# Editing a minibinder against a bacterial repressor

The target was HTH-type transcriptional repressor of iron proteins A from Burkholderiales, or possibly one domain of it.

Target sequence: MPLGVALPQDKRLRTLCEAVLDDPTRHDTLADWSRDVGASERTVARLFRQDLGTSFVQWRQQVLLARALSLAARGTPMGQIASELGYASPSAFSAMVRRSVGAPPSRFFASA

Starting minibinder, 64 residues: MWTIEELIKTFEEIIEEARKRGVSEKLLKKFKRLFELLVEENPDNPKVIRHWVHILKHALKKLQ

Predicted starting complex, target first:
Amino acid sequence: MPLGVALPQDKRLRTLCEAVLDDPTRHDTLADWSRDVGASERTVARLFRQDLGTSFVQWRQQVLLARALSLAARGTPMGQIASELGYASPSAFSAMVRRSVGAPPSRFFASA
Amino acid sequence: MWTIEELIKTFEEIIEEARKRGVSEKLLKKFKRLFELLVEENPDNPKVIRHWVHILKHALKKLQ
């Protein structure tokens, strides 16, 4: 079994995805992320659909969800997690979790 | 071409590597639970599941 579950093949998309994985809150918009790799927003949006089968917005929310799980496992309260990940409230964070995995945070995060 | 079965096996290898690095069983159980729910929500879409495996691998690698 290959260890390298493949990153996107396009070099610019791969660079963008690695940067988002490192710090998903650096930029708010795809346009800003796209500029960092010298590509247009339209080009990057197309590449997300073609190579990853999803949108940038959906993909970034998944990165944020994974980061949230790590924070929660270390005992970080839900409100602080929401704040650190750029959500206005625990309710906004909860809405993202429900949209991303179809289940409320209480099913993932054993305590608040 | 990745099958769901191959992706599940890859995720299990990622979990084992994290265990060897000292990540607690309690935390590994939470990552396994998240992965299980993601597979349930995308049962016939290996491209999307492959993507989630990569995200979870990266998240586990950033843990100390």
């Amino acid at each position: 079994m290959p260890l390298g579950v493949a990153l996107p093949q396009d070099k610019r998309l791969r660079t963008l995805c690695e940067a988002v994985l490192d710090d998903p809150t650096r930029h708010d918009t795809l346009a800003d992320w796209s500029r960092d790799v010298g590509a247009s927003e339209r080009t990057v949006a197309r590449l997300f659909r073609q190579d990853l089968g999803t949108s940038f917005v959906q993909w970034r929310q998944q990165v944020l969800l994974a980061r949230a799980l790590s924070l929660a496992a270390r005992g970080t309260p839900m409100g602080q997690i929401a704040s650190e990940l750029g959500y206005a409230s625990p309710s906004a964070f909860s809405a993202m979790v429900r949209r991303s995995v179809g289940a409320p945070p209480s099913r993932f995060f054993a305590s608040a | 071409m990745w099958t769901i079965e191959e992706l599940i096996k890859t995720f299990e290898e990622i979990i084992e590597e994290a265990r060897k690095r000292g990540v607690s069983e309690k935390l590994l159980k939470k990552f396994k639970r998240l992965f299980e729910l993601l597979v349930e929500e995308n049962p016939d879409n290996p491209k999307v599941i492959r993507h989630w495996v990569h995200i979870l691998k990266h998240a586990l690698k950033k843990l100390q």

The site combined a largely hydrophobic helical surface, including target Leu21, Trp59, Val63, Leu65, Ala66, Leu69 and Phe108, with the N-terminal loop and polar residues such as Asp22, Asp51 and Ser70. The binder met it mainly through helices 2 and 3.

All structures were computed rather than measured, as was every judgment of whether binding rose, fell or held. Each variant was made by editing the best binder so far, called the template.

## 1. H54V

Binder His54, in helix 3, rested against target Leu7 and Leu21. With H54V, predicted binding stayed put, and the template was unchanged. Valine kept the Leu7 contact but not Leu21, suggesting that histidine's extra reach mattered little.

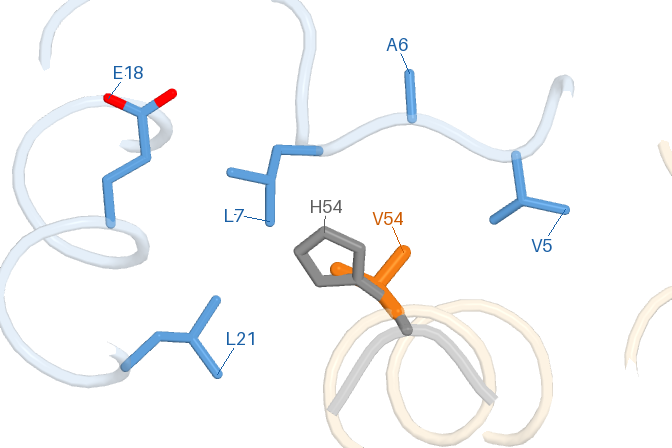
H54V near target Leu7 and Leu21, with the old side chain gray, the new one orange and target residues blue. Dashes in these pictures mark polar contacts in a single prediction; the description keeps to bonds found in a majority of the models.

## 2. L27V and K57D

Binder Leu27 touched target Ala73, while Lys57 hydrogen-bonded to the backbone of target Leu3. Taken together, L27V and K57D appeared to favor predicted binding, and both entered the template. Valine still met Ala73, aspartate lay against Leu3, and binder Lys30 reached target Phe108. Neither edit could be credited alone.

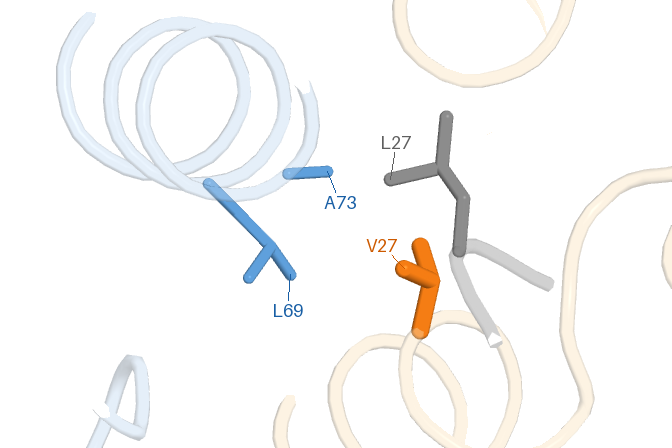
L27V beside target Leu69 and Ala73.

## 3. L63F

Binder Leu63, at the end of helix 3, lay against target Ser70, Ala73 and Arg74. L63F in this region was predicted to disfavor binding and was dropped. Phenylalanine kept those partners, but contacts shifted elsewhere, with binder Leu37 losing target Val101. The bulkier ring may have nudged the whole binder.

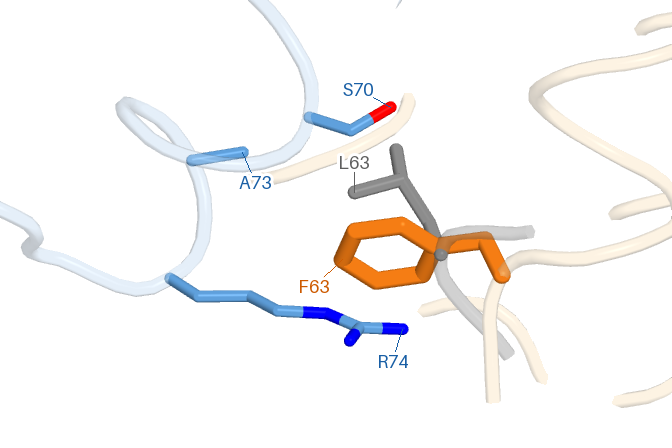
L63F beside target Ser70, Ala73 and Arg74.

## 4. W52F

The binder was altered by W52F, where tryptophan had leaned on target Gln62. Its modelled grip tightened, and the edit was kept. Phenylalanine touched the same glutamine, so the contacts did not explain the gain.

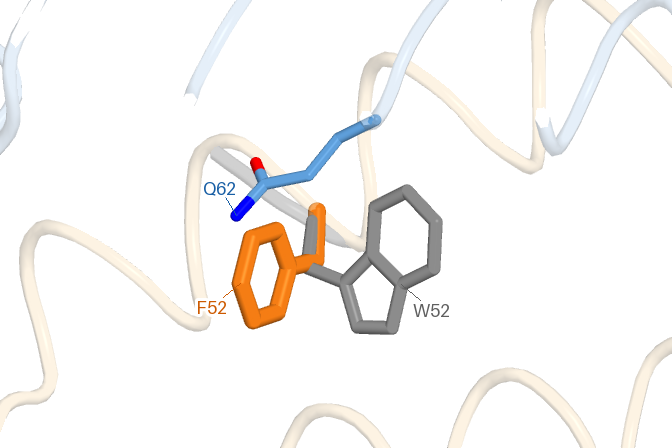
W52F next to target Gln62.

## 5. K30R and I55L

Binder Lys30 touched target Leu69 and hydrogen-bonded to the Ala110 backbone; binder Ile55 nestled among target Trp59, Gln62 and Val63. This variant's predicted engagement faded sharply, and it was discarded. No reliable bound structure emerged. Leucine's different branching may have fitted poorly, but the arginine could also have been responsible.

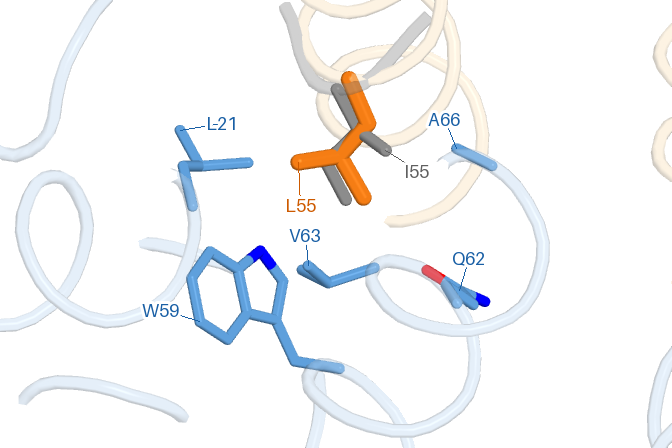
I55L among target Leu21, Trp59, Gln62 and Val63.

## 6. A59I

Binder Ala59 faced target Ala66, and its backbone hydrogen-bonded to target Ser70. With A59I, computed binding went far down, so alanine stayed. The binder could not be placed with confidence. A branched side chain probably crowded a spot where the helices approached closely.

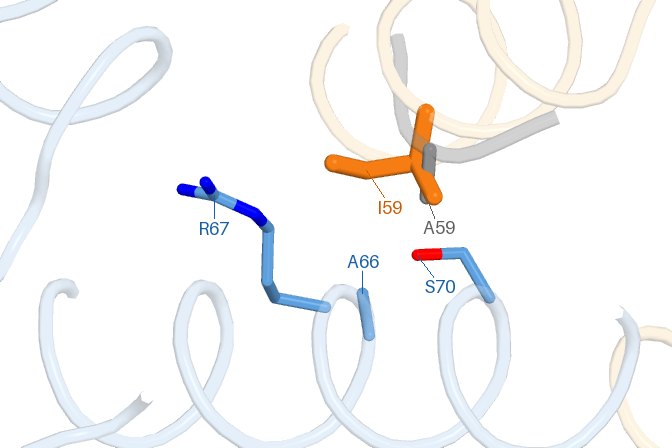
A59I facing target Ala66, Arg67 and Ser70.

## 7. L34A and D57I

Binder Leu34 sat against target Leu65 and Phe108, while Asp57 had no consistent partner. As a pair, L34A and D57I appeared to strongly disfavor predicted binding and were dropped. There was no trustworthy complex to inspect. Losing leucine's hydrophobic bulk was a plausible cause, though it was not tested separately.

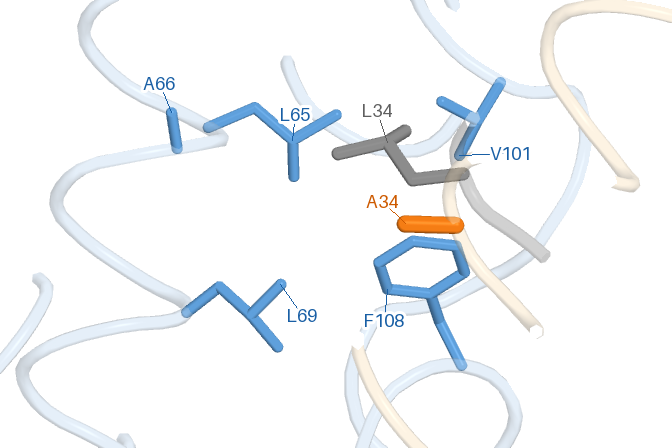
L34A near target Leu65, Leu69 and Phe108.

## 8. L63D

In this template, binder Leu63 touched target Ser70 and Arg74. L63D heavily disfavored binding in the prediction and was not kept. The bound arrangement was uncertain. Aspartate might seem a natural partner for arginine, but the cost of shedding its water and losing leucine's packing may have outweighed any attraction.

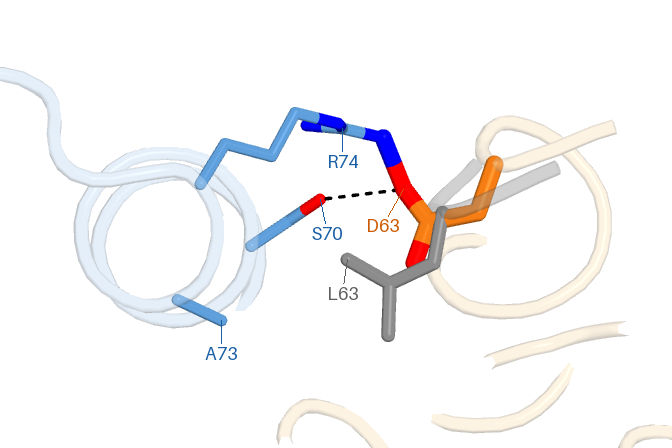
L63D beside target Ser70, Ala73 and Arg74.

## 9. H58Y and L63D

Here L63D, facing target Ser70 and Arg74, was joined by H58Y, where histidine had touched target Leu21. The predicted grip loosened greatly, and the template stood. Again no dependable structure formed. Tyrosine did not rescue the aspartate, and its own effect remained unknown.

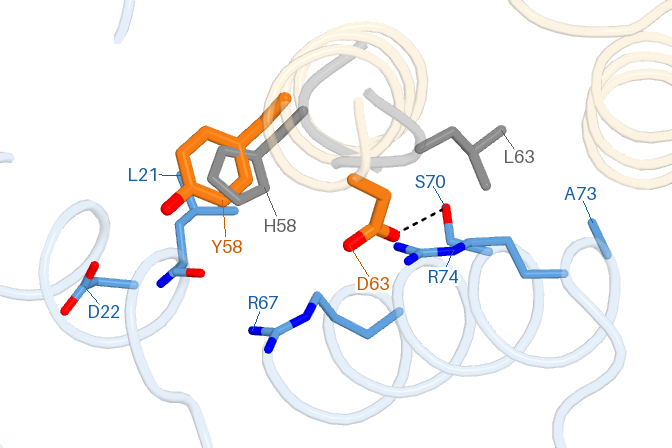
H58Y and L63D with target Leu21, Asp22, Ser70 and Arg74.

## 10. K26R and H54V

Binder Lys26 only grazed target Ser111, and His54 now just brushed target Leu7 and Leu21. The variant's predicted engagement intensified, making it the template. Arginine settled against Ser111 and valine against Leu7. Since H54V alone had been neutral, arginine was the likelier contributor, although that earlier comparison used a different template.

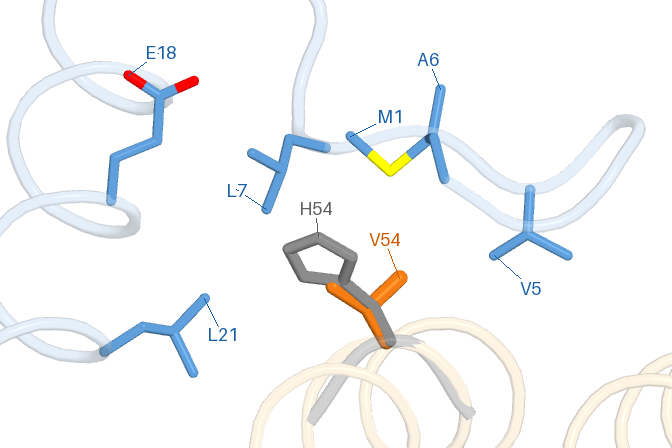
H54V near target Val5, Leu7 and Leu21.

## 11. K30L and R33K

In helix 2, binder Lys30 lay against target Leu69, and Arg33 skimmed target Phe108. With K30L and R33K, modelled binding went down, and neither was kept. Leucine added target Phe109, while the new lysine met Phe108 and hydrogen-bonded to target Ser111. However, binder Arg26 left Ser111 for the Phe109 backbone, so the added contacts may have displaced a more useful one.

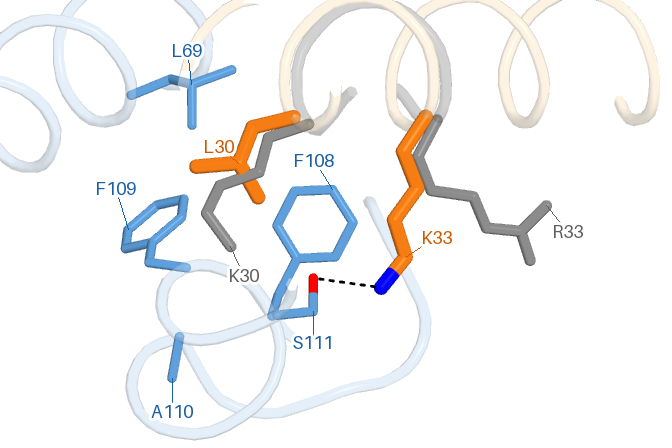
K30L and R33K with target Leu69, Phe108, Phe109 and Ser111.

## 12. L37G and N42H

Binder Leu37 touched target Val101, while Asn42, in a binder loop, had no regular partner. Together, L37G and N42H appeared to disfavor computed binding by a wide margin and were discarded. Neither new residue held a target contact, and binder Val54 lost target Leu7. Glycine may have both removed packing and destabilized helix 2, though histidine's share was unresolved.

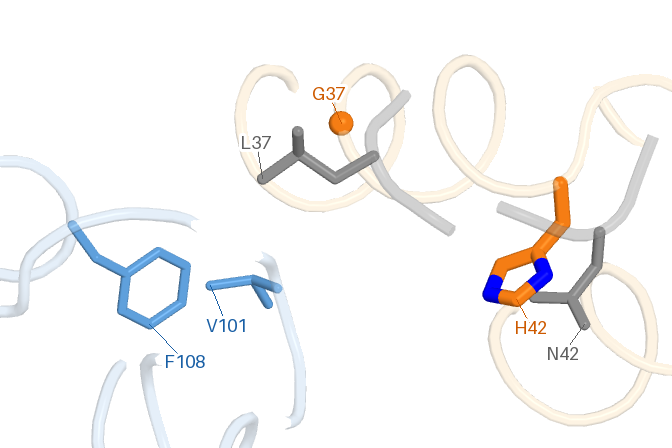
L37G and N42H with target Val101 and Phe108.

## 13. L63F

Binder Leu63 now touched only target Ser70. On this template, L63F was predicted to strongly disfavor binding, so leucine remained. The ring added target Arg74, but binder Arg26 lost target Ser111 and binder His51 lost target Pro8. As before, extra bulk seemed to disturb distant contacts.

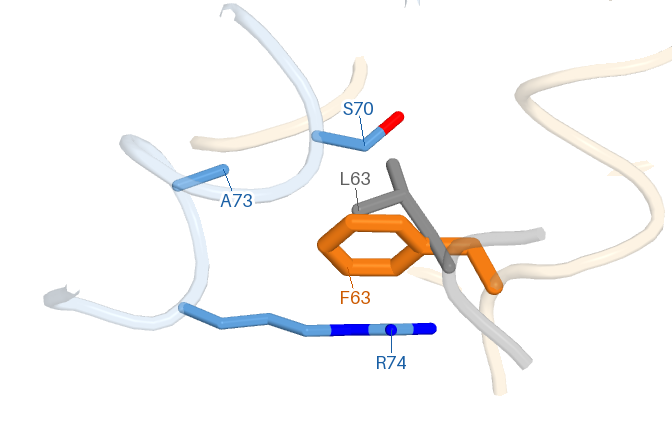
L63F with target Ser70, Ala73 and Arg74.

## 14. H51N

H51N replaced a binder histidine that touched target Pro8 and Leu52 and hydrogen-bonded to the Asp51 backbone. The computed grip tightened, and the template took the edit. Asparagine bonded to the Leu52 backbone instead and rested against target Leu52 and Trp59. Its compact amide may have suited this mix of exposed backbone and hydrophobic side chains.

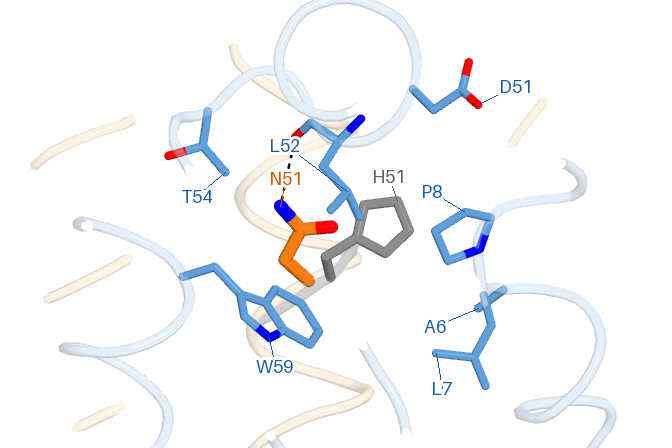
H51N among target Pro8, Asp51, Leu52 and Trp59.

## 15. A59I

Binder Ala59 still met target Ala66 and Ser70. The A59I variant's predicted engagement faded, and it was set aside. Isoleucine lay against target Arg67 instead, giving up Ala66 and the backbone hydrogen bond to Ser70. A new salt bridge from binder Lys62 to target Asp22 apparently could not offset the crowding.

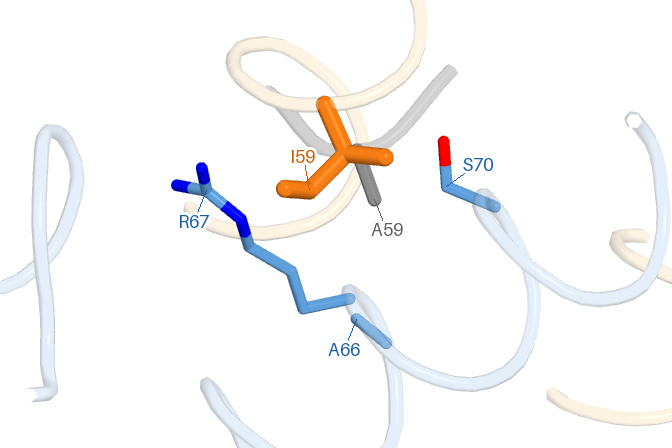
A59I beside target Ala66, Arg67 and Ser70.

## 16. W2F and D57F

Neither Trp2 nor Asp57 of the binder had a lasting target contact. With W2F and D57F, predicted binding went up, and both were carried forward. Phe2 met target Val5, Phe57 met target Met1 and Pro2, and binder Lys62 formed a salt bridge with target Asp22. Either ring, or both, may have helped by covering the nonpolar N-terminal loop.

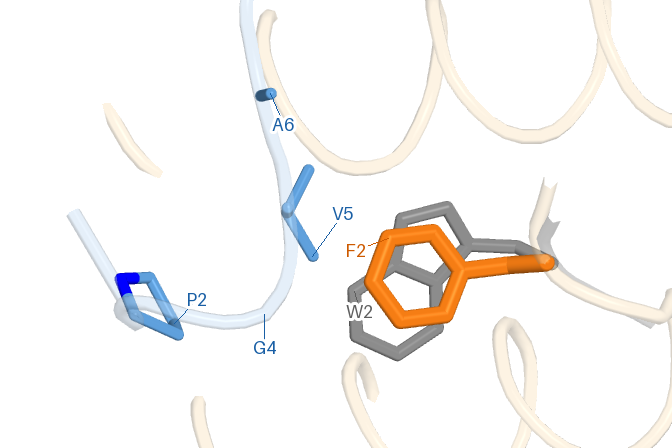
W2F near target Pro2, Val5 and Ala6.

## 17. R50E and F57E

Binder Arg50 hydrogen-bonded to the backbone of target Asp51, and Phe57 covered target Met1 and Pro2. In combination, R50E and F57E appeared to greatly disfavor modelled binding and were dropped. Glu50 touched target Ala6, while Glu57 found no stable partner. Glutamate could replace neither arginine's hydrogen-bond donors nor phenylalanine's nonpolar face, and either loss may have mattered.

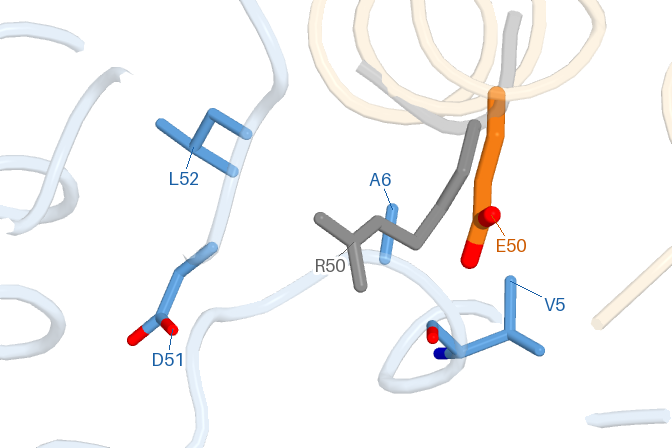
R50E near target Ala6, Asp51 and Leu52.

## 18. L37Y and R50W

Binder Leu37 rested on target Val101, and Arg50 bonded to the target's Asp51 backbone. L37Y and R50W were predicted to disfavor binding severely, leaving the template unchanged. Tyrosine kept Val101, and tryptophan touched target Ala6 and bonded to its backbone. Binder Phe2, Val27 and Lys30 each lost a contact, suggesting that one or both larger rings shifted the binder.

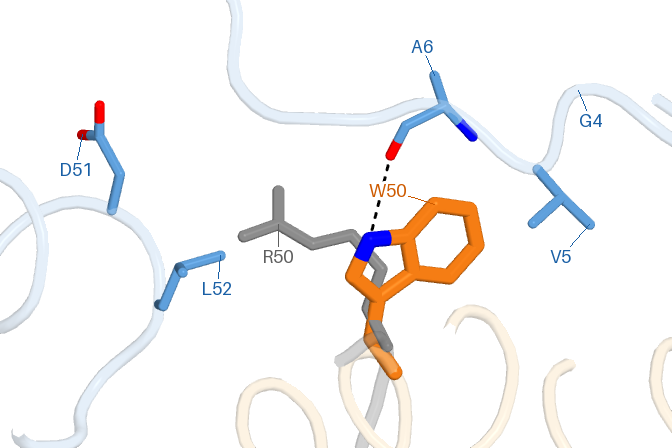
R50W near target Val5, Ala6 and Asp51.

## The best design

Variant 16 was the best overall, with far better predicted binding than the start. It carried W2F, K26R, L27V, H51N, W52F, H54V and K57F, the last by way of aspartate.

Final sequence: MFTIEELIKTFEEIIEEARKRGVSERVLKKFKRLFELLVEENPDNPKVIRNFVVILFHALKKLQ

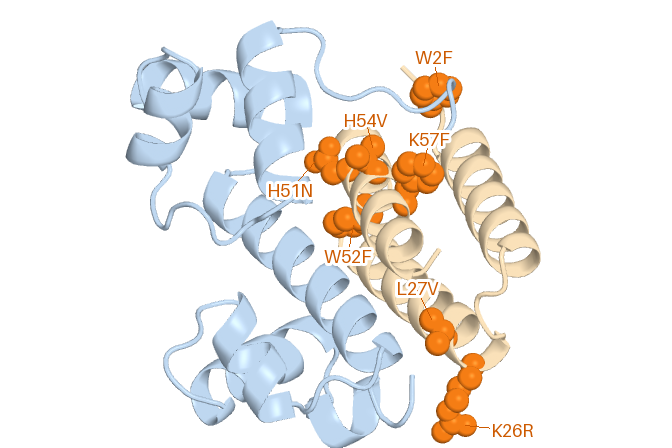
The final complex, with the target pale blue, the binder pale orange and side chains that differ from the start as orange spheres.

## What this target wants

The predictions favored a closely fitted helix 3. On the binder, that meant a compact hydrogen bonder at 51 (asparagine), phenylalanine over tryptophan at 52, tiny alanine at 59 opposite target Ala66, and leucine at 63. Single edits supported each of these choices.

Paired edits gave less certain guidance. The favored designs kept hydrophobic Ile55 against target Trp59 and Val63, and Leu34 and Leu37 against target Leu65, Phe108 and Val101. They placed phenylalanines at binder positions 2 and 57 over the target's N-terminal loop, with long, basic Arg26, Lys30 and Arg50 donating hydrogen bonds to target backbone.

The predictions argued against branched bulk at binder position 59 and an aromatic ring or negative charge at 63. More tentatively, they argued against trimming the leucines at 34 and 37 or replacing Arg50. Added local contacts often went with weaker predicted binding when others were lost across the interface.